Scientist: The target is a hemerythrin domain-containing protein from Geothrix.

Target sequence: MTPPPQIPSADAPNSRTLNARLTADHGEIEGLFRDARMALERDLQAEAHTVVDRIWMRLAVHIRAEHKVVFPALVEVRPDLQSVLQALHEDHDYFMSALAGAVKAMKGPSPDVALIRAALEAVGLRLDSHNAIEEETIYPAADELPREQRLQVLEDVSRELAFLPIRHGR

Starting minibinder sequence: MSMKEKVKELKKQLKKGEVTTDVVFDAYKELQEKYENGEVGLSDEEVDELFDELKELILEAWLQER

A model of the two together, with the target as the first chain:
Amino acid sequence: MTPPPQIPSADAPNSRTLNARLTADHGEIEGLFRDARMALERDLQAEAHTVVDRIWMRLAVHIRAEHKVVFPALVEVRPDLQSVLQALHEDHDYFMSALAGAVKAMKGPSPDVALIRAALEAVGLRLDSHNAIEEETIYPAADELPREQRLQVLEDVSRELAFLPIRHGR
Amino acid sequence: MSMKEKVKELKKQLKKGEVTTDVVFDAYKELQEKYENGEVGLSDEEVDELFDELKELILEAWLQER
């Protein structure tokens, strides 16, 4: 219970709460949704493909950070949250699959733009409700972890979220 | 081991249930780092195909772990 953490702070000027860091990442992903909708509205198919692919990878990175770092630490201290975390996990399964399908549909020789727009809208609406639960309940609870655990979780999350996936043809 | 060989091995291991989502993510990060440093030694088209394959493997590993 009391192992000495020896890891120095990696992001001293950005020593923030888990809620602030993870919510900021939500905001960046929401910006990508806006960019994708704009590109589709303007019939910029190559740009839309790039942005939709980026949404999927950015969200995959975010979800991985939660499942690898945040949720395991939280459930050890707050097992009462397990059912909420399970519902969030089901949302994550949906987002991963639905966005992968949208990315694949963008690659076809004649993308069905209306279908892709509808998929992005459906994912976006569910993501809005999902993110609200995380920001209002999960992230604040994670910020109540004992100080040394919380600082380690924040450092690990920040490292995971600092990875910005790229793709050729960008 | 080249990135082409690594991705081929990950596909084989995933079919046996021997690879986690984290392992595939780490391979994605490795490809990206090598690409950014000019260390892949493959055409842009070949690199794009590897990124696409790794994304498919990430999803597949994720669903297997459910």

Colleague: Every structure and outcome here is computed, so the verdicts reflect predictions and not measured affinities.

Scientist: What happens with K29D and L63K in the binder?

Colleague: That mutant ranks far lower than the starting design, which remains the working design. Binder Lys29 forms a salt bridge with target Glu160 and lies against Phe163, though near the like-charged Arg64. Aspartate trades all that for contact with target Pro165. Binder position 63 hardly reaches the target with either side chain. The lost bridge may matter in this pose, but the edits' effects can't be separated.

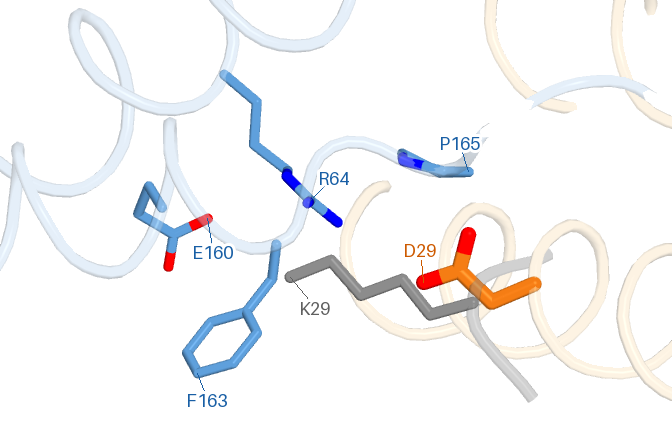
K29D near target Arg64, Glu160, Phe163 and Pro165, with the old side chain gray, the new one orange and target residues blue. Each close-up shows one of several predicted models, with close polar atoms joined by dashes; a bond that most other predictions lack is treated as absent in the text.

Scientist: How about Y28H with I58W?

Colleague: The pair is computed to be unfavorable, so it is dropped. On the binder's second helix, histidine keeps Tyr28's contacts with target Met57 and Phe163 but loses Pro165 and the hydrogen bond to Ile166's backbone. On the third helix, Trp58 leaves target Met57 for Ala60 and Met96, still touching Trp56. Either the smaller, more polar ring or the added bulk could be responsible.

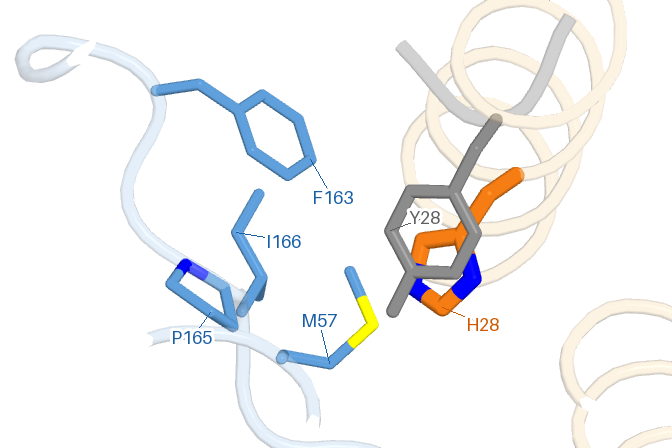
Y28H beside target Met57, Phe163, Pro165 and Ile166.

Scientist: And E56D together with W62M?

Colleague: This mutant ranks higher and becomes the working design. Binder Trp62 sits against target Ile63, His67 and Met96 and hydrogen-bonds to Asp93. Methionine gives up His67 and that bond but adds Ala60, so a flexible nonpolar chain may fit this patch more easily. Binder Glu56 only grazes target Lys104, and Asp56 has no stable partner here. That hints at position 62 without isolating it.

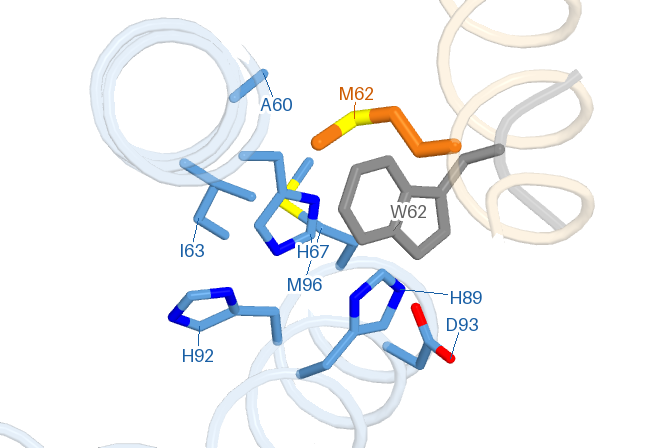
W62M among target Ala60, Ile63, His67, Asp93 and Met96.

Scientist: What do D22Y and M62L do?

Colleague: They are predicted to impair binding severely, and neither is kept. Binder Asp22 has salt bridges to target Arg64 and Lys68, whereas uncharged tyrosine merely rests against Arg64. Binder Leu62, shorter and branched, retains target Met96 but loses Ala60 and Ile63. Lost charge pairing and reduced reach are both plausible causes.

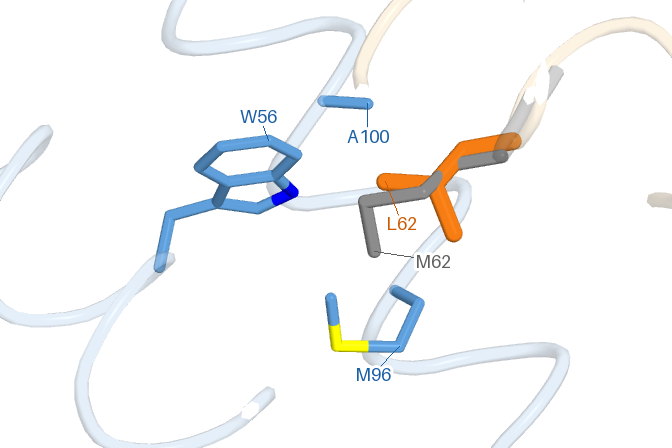
M62L near target Trp56, Met96 and Ala100, with the old binder laid onto the new pose.

Scientist: Suppose the edits are Y28F and D52E?

Colleague: The ranking is essentially unchanged, so the working design stands. Binder Phe28 keeps target Met57 and Phe163 and adds Pro165, suggesting the ring matters more than tyrosine's hydroxyl. Binder Glu52 preserves the salt bridge to target Lys107, although it comes close to the like-charged Asp53.

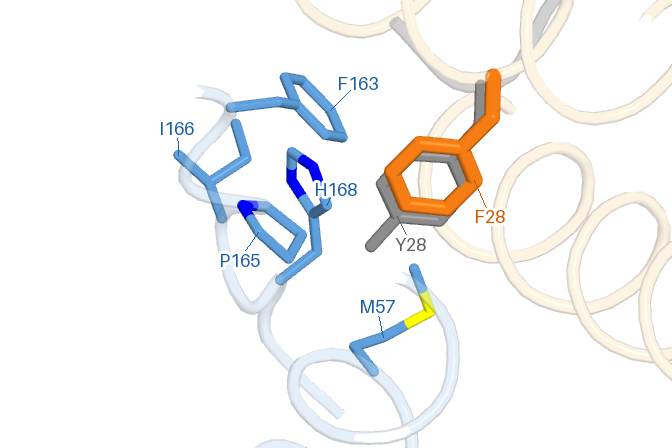
Y28F with target Met57, Phe163, Pro165, Ile166 and His168.

Scientist: What about K55M with L63K?

Colleague: These are predicted to improve binding, and both join the working design. Binder Lys55 pairs with target Asp53, hydrogen-bonds to His168 and touches Trp56. Methionine abandons the polar contacts and settles against target Trp56, Ala100 and Val103, a nonpolar surface that plausibly prefers an uncharged chain. Binder position 63 goes from resting against target Asp93 to just brushing it and Ser97. The whole pose shifts too, so the credit can't go to one contact.

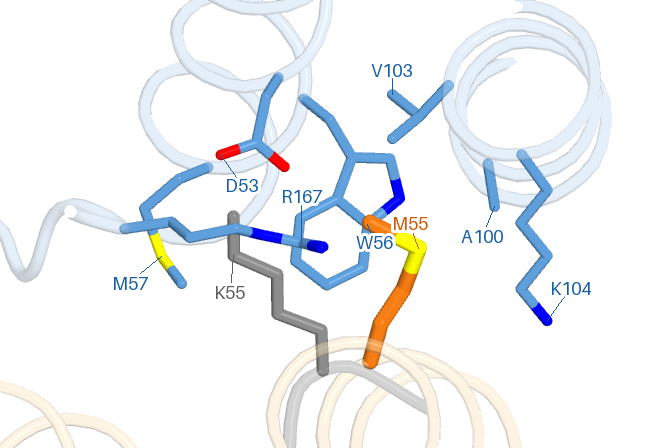
K55M near target Asp53, Trp56, Ala100 and Val103.

Scientist: How do E45D and D48E fare?

Colleague: They are computed to be about neutral and aren't adopted. Binder position 45 has no lasting target contact either way. Binder Glu48 loses Asp48's backbone hydrogen bond to target Arg167 but keeps the salt bridges to Lys107 and Arg167. Charge seems more important there than exact length.

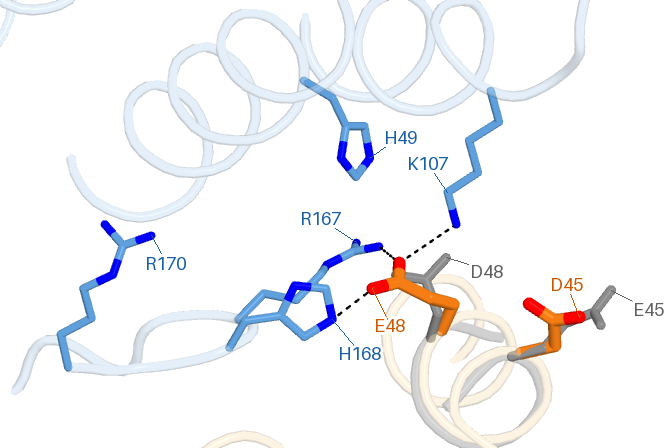
D48E and E45D, with target Lys107, Arg167, His168 and Arg170.

Scientist: And D26S plus K63N?

Colleague: That mutant ranks about level with the working design, which stays. Binder position 26 skims target Phe163 before and after, and binder Asn63 skims Asp93 much as lysine does. Both look peripheral, which indirectly suggests that Met55 matters more than Lys63 in the earlier gain.

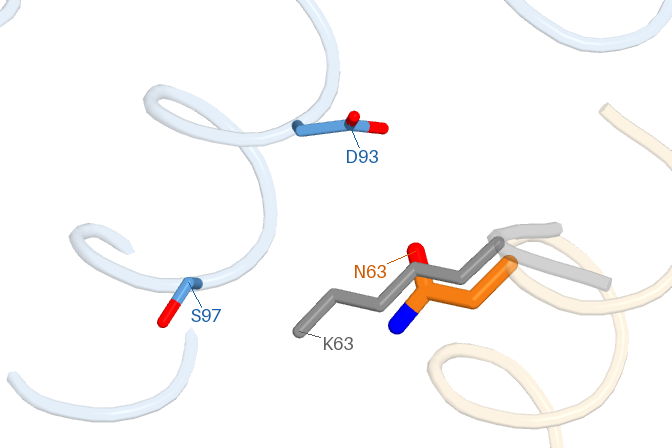
K63N beside target Asp93 and Ser97.

Scientist: What comes of F25N and F51M?

Colleague: The result is computed to be strongly unfavorable, and both are discarded. Binder Phe25 nestles among target Met57, Ala60, Val61, Arg64 and Phe163, while small, polar asparagine reaches only Arg64. Binder Met51 keeps phenylalanine's contact with target Arg167 and adds His168. Vacating the largely hydrophobic site around position 25 is the likelier cause, though it isn't tested alone.

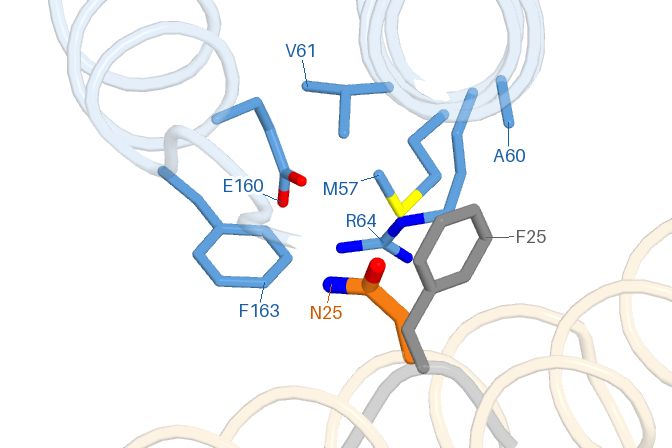
F25N among target Met57, Ala60, Val61, Arg64 and Phe163.

Scientist: What if the binder takes D48N and M62K?

Colleague: It ranks much lower, so the working design is unchanged. Neutral Asn48 loses the salt bridges to target Lys107 and Arg167 and scarcely reaches the latter. Binder Lys62 exchanges methionine's contact with target Ala60 for a salt bridge to Asp93. That bridge evidently doesn't make up for the missing acid, the charge placed beside a nonpolar patch, or both.

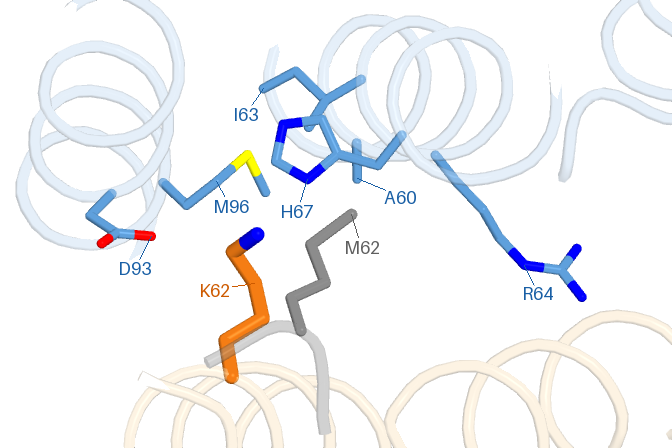
M62K near target Ala60, Ile63, Asp93 and Met96.

Scientist: How does Q32M with F51L turn out?

Colleague: A large loss of binding is predicted, and the mutant is set aside. Binder Gln32 lies along target Pro165, Ile166 and His168, hydrogen-bonding to Ile166's backbone. Methionine has no amide for that bond and touches Arg167 and His168 instead. Binder Leu51 still meets target Arg167, but lacks a flat ring to lay against it. Either edit could loosen the hold on this loop.

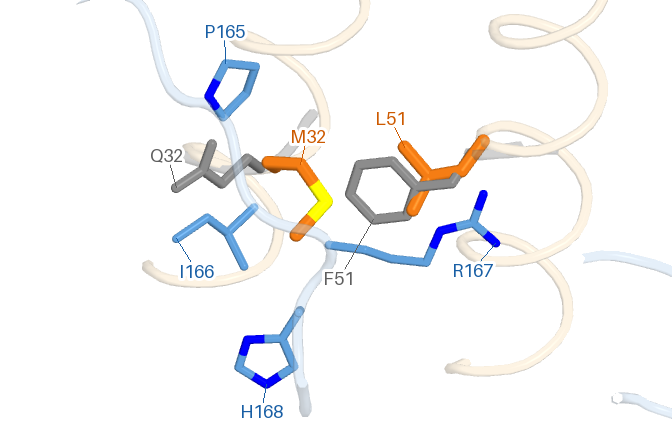
Q32M and F51L beside target Pro165, Ile166, Arg167 and His168.

Scientist: And D26F with M55W?

Colleague: This pair ranks far below the working design and isn't carried forward. Binder Phe26 finds no steady partner, where aspartate brushed target Phe163. Binder Trp55 keeps target Trp56 and Val103, loses Ala100 and adds Asp53 and Met57. Elsewhere, binder Asp48 loses its bridge to target Lys107, so the bulky ring may be disturbing the fit despite its new contacts.

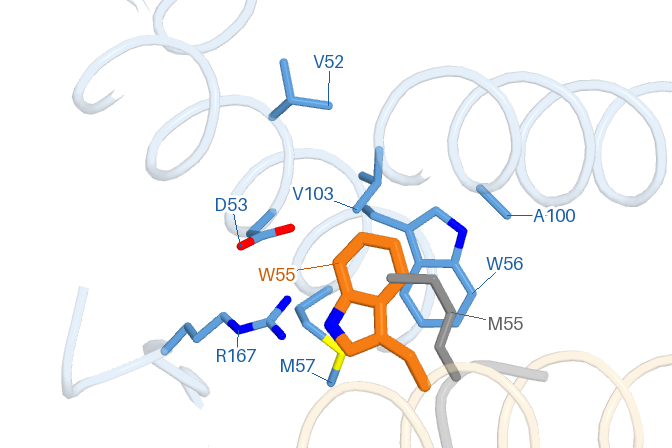
M55W among target Asp53, Trp56, Met57, Ala100 and Val103.

Scientist: What is the verdict on Q32S and M55R?

Colleague: They are computed to be unfavorable, and the working design holds. Binder Ser32 keeps the hydrogen bond to target Ile166's backbone but loses glutamine's close fit along the loop. Binder Arg55 gains a salt bridge to target Asp53, yet leaves Ala100 and approaches the positive Arg167. The smaller footprint and the repulsion could each contribute.

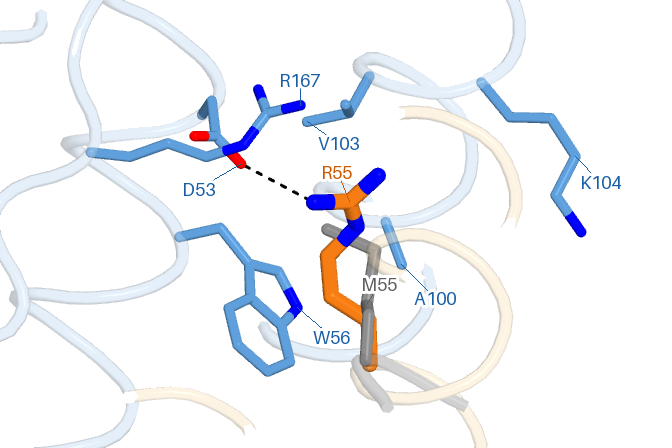
M55R near target Asp53, Trp56, Ala100, Val103 and Arg167.

Scientist: What about K29D, this time with E36K?

Colleague: The predicted change in binding is negligible, and neither is adopted. Binder Asp29 touches target Phe163 and Pro165 just as lysine does. In this pose Lys29 has no bridge to target Glu160 to lose, which may explain the contrast with the first mutant. Binder Lys36 gives up glutamate's hydrogen bond to target His168, and binder Gln32 loses its bond to Ile166, so neither bond appears indispensable.

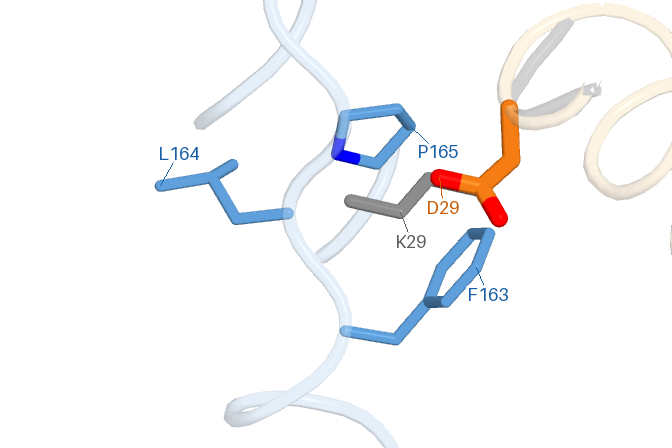
K29D beside target Phe163, Leu164 and Pro165.

Scientist: How do Q32R and D52E do together?

Colleague: The mutant ranks far lower and is dropped. Binder Arg32 leaves the target loop for a salt bridge with Asp53. Binder Glu52 still touches target Lys104 but loses aspartate's bridges to Lys107 and Arg167. D52E was tolerated earlier, which casts suspicion on Q32R, but that was in a different pose with the Lys107 bridge intact.

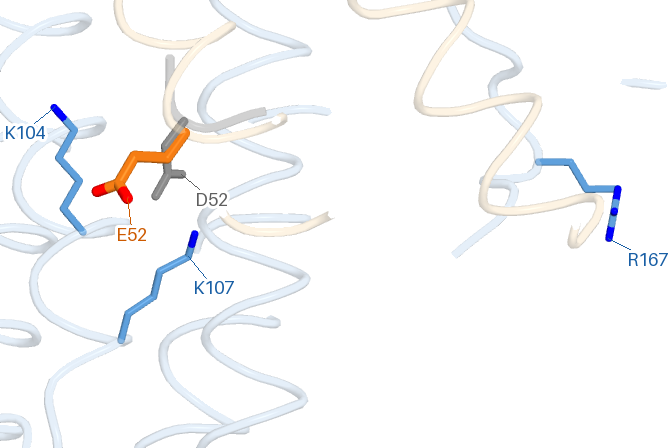
D52E near target Lys104, Lys107 and Arg167.

Scientist: And D26M with K29A?

Colleague: They are computed to make little difference, so the working design remains. Binder Met26 makes no persistent contact. Binder Ala29 loses target Pro165 but still touches Phe163, suggesting that a long, charged chain isn't needed there in this pose.

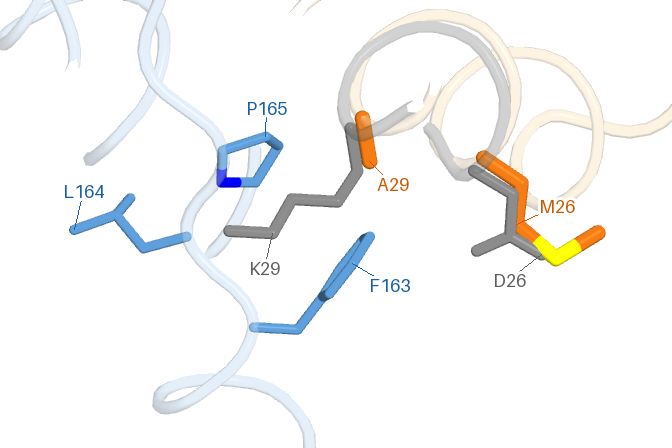
K29A and D26M, with target Phe163, Leu164 and Pro165.

Scientist: What happens with F51Y and D52W?

Colleague: These are predicted to impair binding and aren't kept. Binder Tyr51 stays against target Arg167, adding His168 and a hydrogen bond to Ile166's backbone. Binder Trp52 spreads over target Val103, Lys104, Lys107 and Arg167 but cannot form aspartate's salt bridges. On such a positive patch, extra surface contact may be a poor substitute for charge.

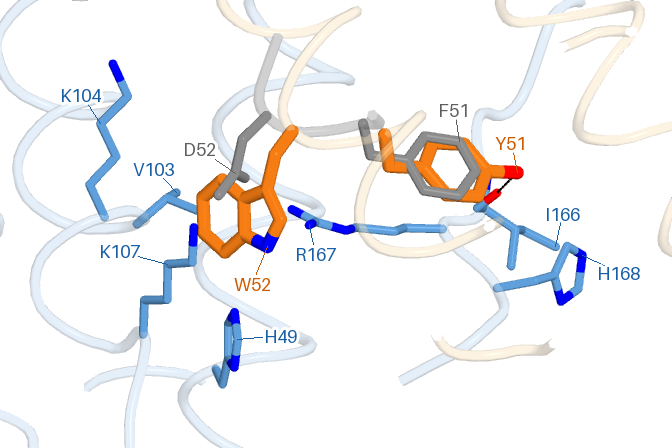
D52W and F51Y among target Val103, Lys104, Lys107, Ile166, Arg167 and His168.

Scientist: How about K29E and E45M?

Colleague: The mutant ranks much the same, leaving the working design in place. Binder Glu29 keeps target Phe163 and loses Pro165, as alanine does, so this pose again seems indifferent to the charge there. Binder position 45 still has no stable contact with the target.

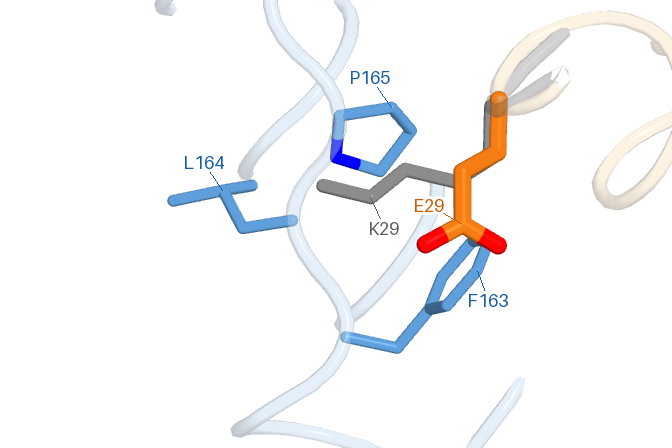
K29E beside target Phe163, Leu164 and Pro165.

Scientist: And D26E with Q32N?

Colleague: That combination ranks lower and is not adopted. Binder Glu26 leans more fully on target Phe163 than aspartate does. Binder Asn32 hydrogen-bonds to the backbone of target Ile166 and His168 but loses glutamine's snug contact with them and Pro165. As with serine, hydrogen bonding may not compensate for a shorter chain.

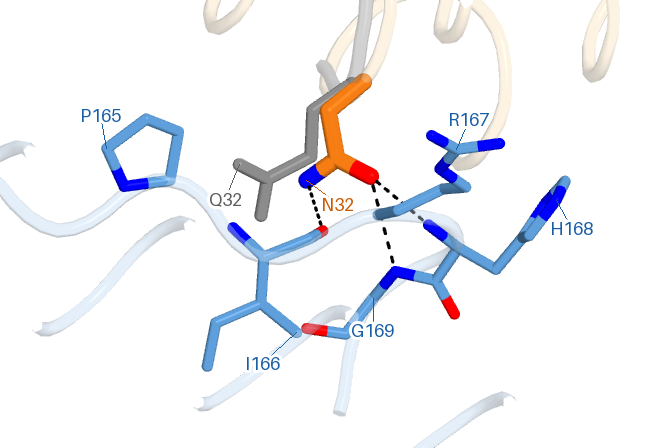
Q32N near target Pro165, Ile166, Arg167 and His168.

Scientist: Which design is best overall?

Colleague: The working design carrying K55M, E56D, W62M and L63K. It ranks far higher than the start, and its interface is predicted with confidence.

Final sequence: MSMKEKVKELKKQLKKGEVTTDVVFDAYKELQEKYENGEVGLSDEEVDELFDELMDLILEAMKQER

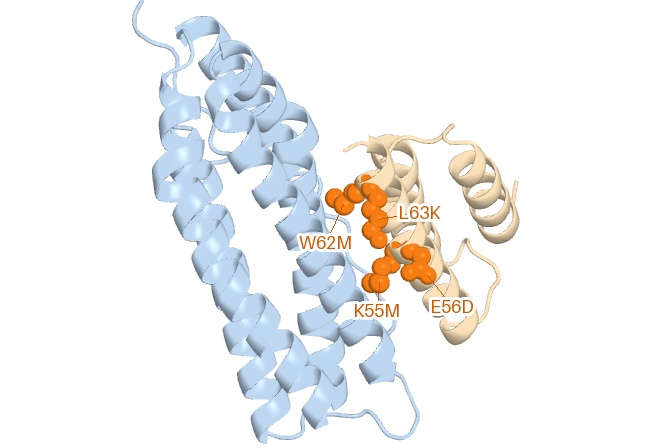
The final complex, with the target pale blue, the binder pale orange and the side chains that differ from the start as orange spheres.

Scientist: So what does this target want from a binder?

Colleague: Since the edits come in pairs, each preference is an inference. The predictions favor a nonpolar center, with binder Phe25 in the site around target Met57, Val61 and Phe163, and tyrosine or phenylalanine at 28 against Met57. They favor methionine at binder position 55, facing target Trp56, Ala100 and Val103, and at 62, beside Ala60. Binder Ile58 and Leu59 also cover target Trp56.

Around that center, they favor acids opposite the target's basic residues: binder Asp22 for Arg64 and Lys68, and aspartate or glutamate at 48 and preferably aspartate at 52 for Lys107 and Arg167. In the final model, binder Asp56 also pairs with target Lys104, and binder Arg66 with target Asp93. Along the target loop from Pro165 to His168, they favor binder Gln32 and Phe51, since every mutant replacing either ranks lower.

Binder positions 26, 29, 36, 45 and 63 look more forgiving in the final pose. The predictions argue against a small polar residue at 25, bulky or charged residues at 55 and 62, and removing the paired acids. A new salt bridge or a broader contact is not, by itself, a sign of a higher-ranking design.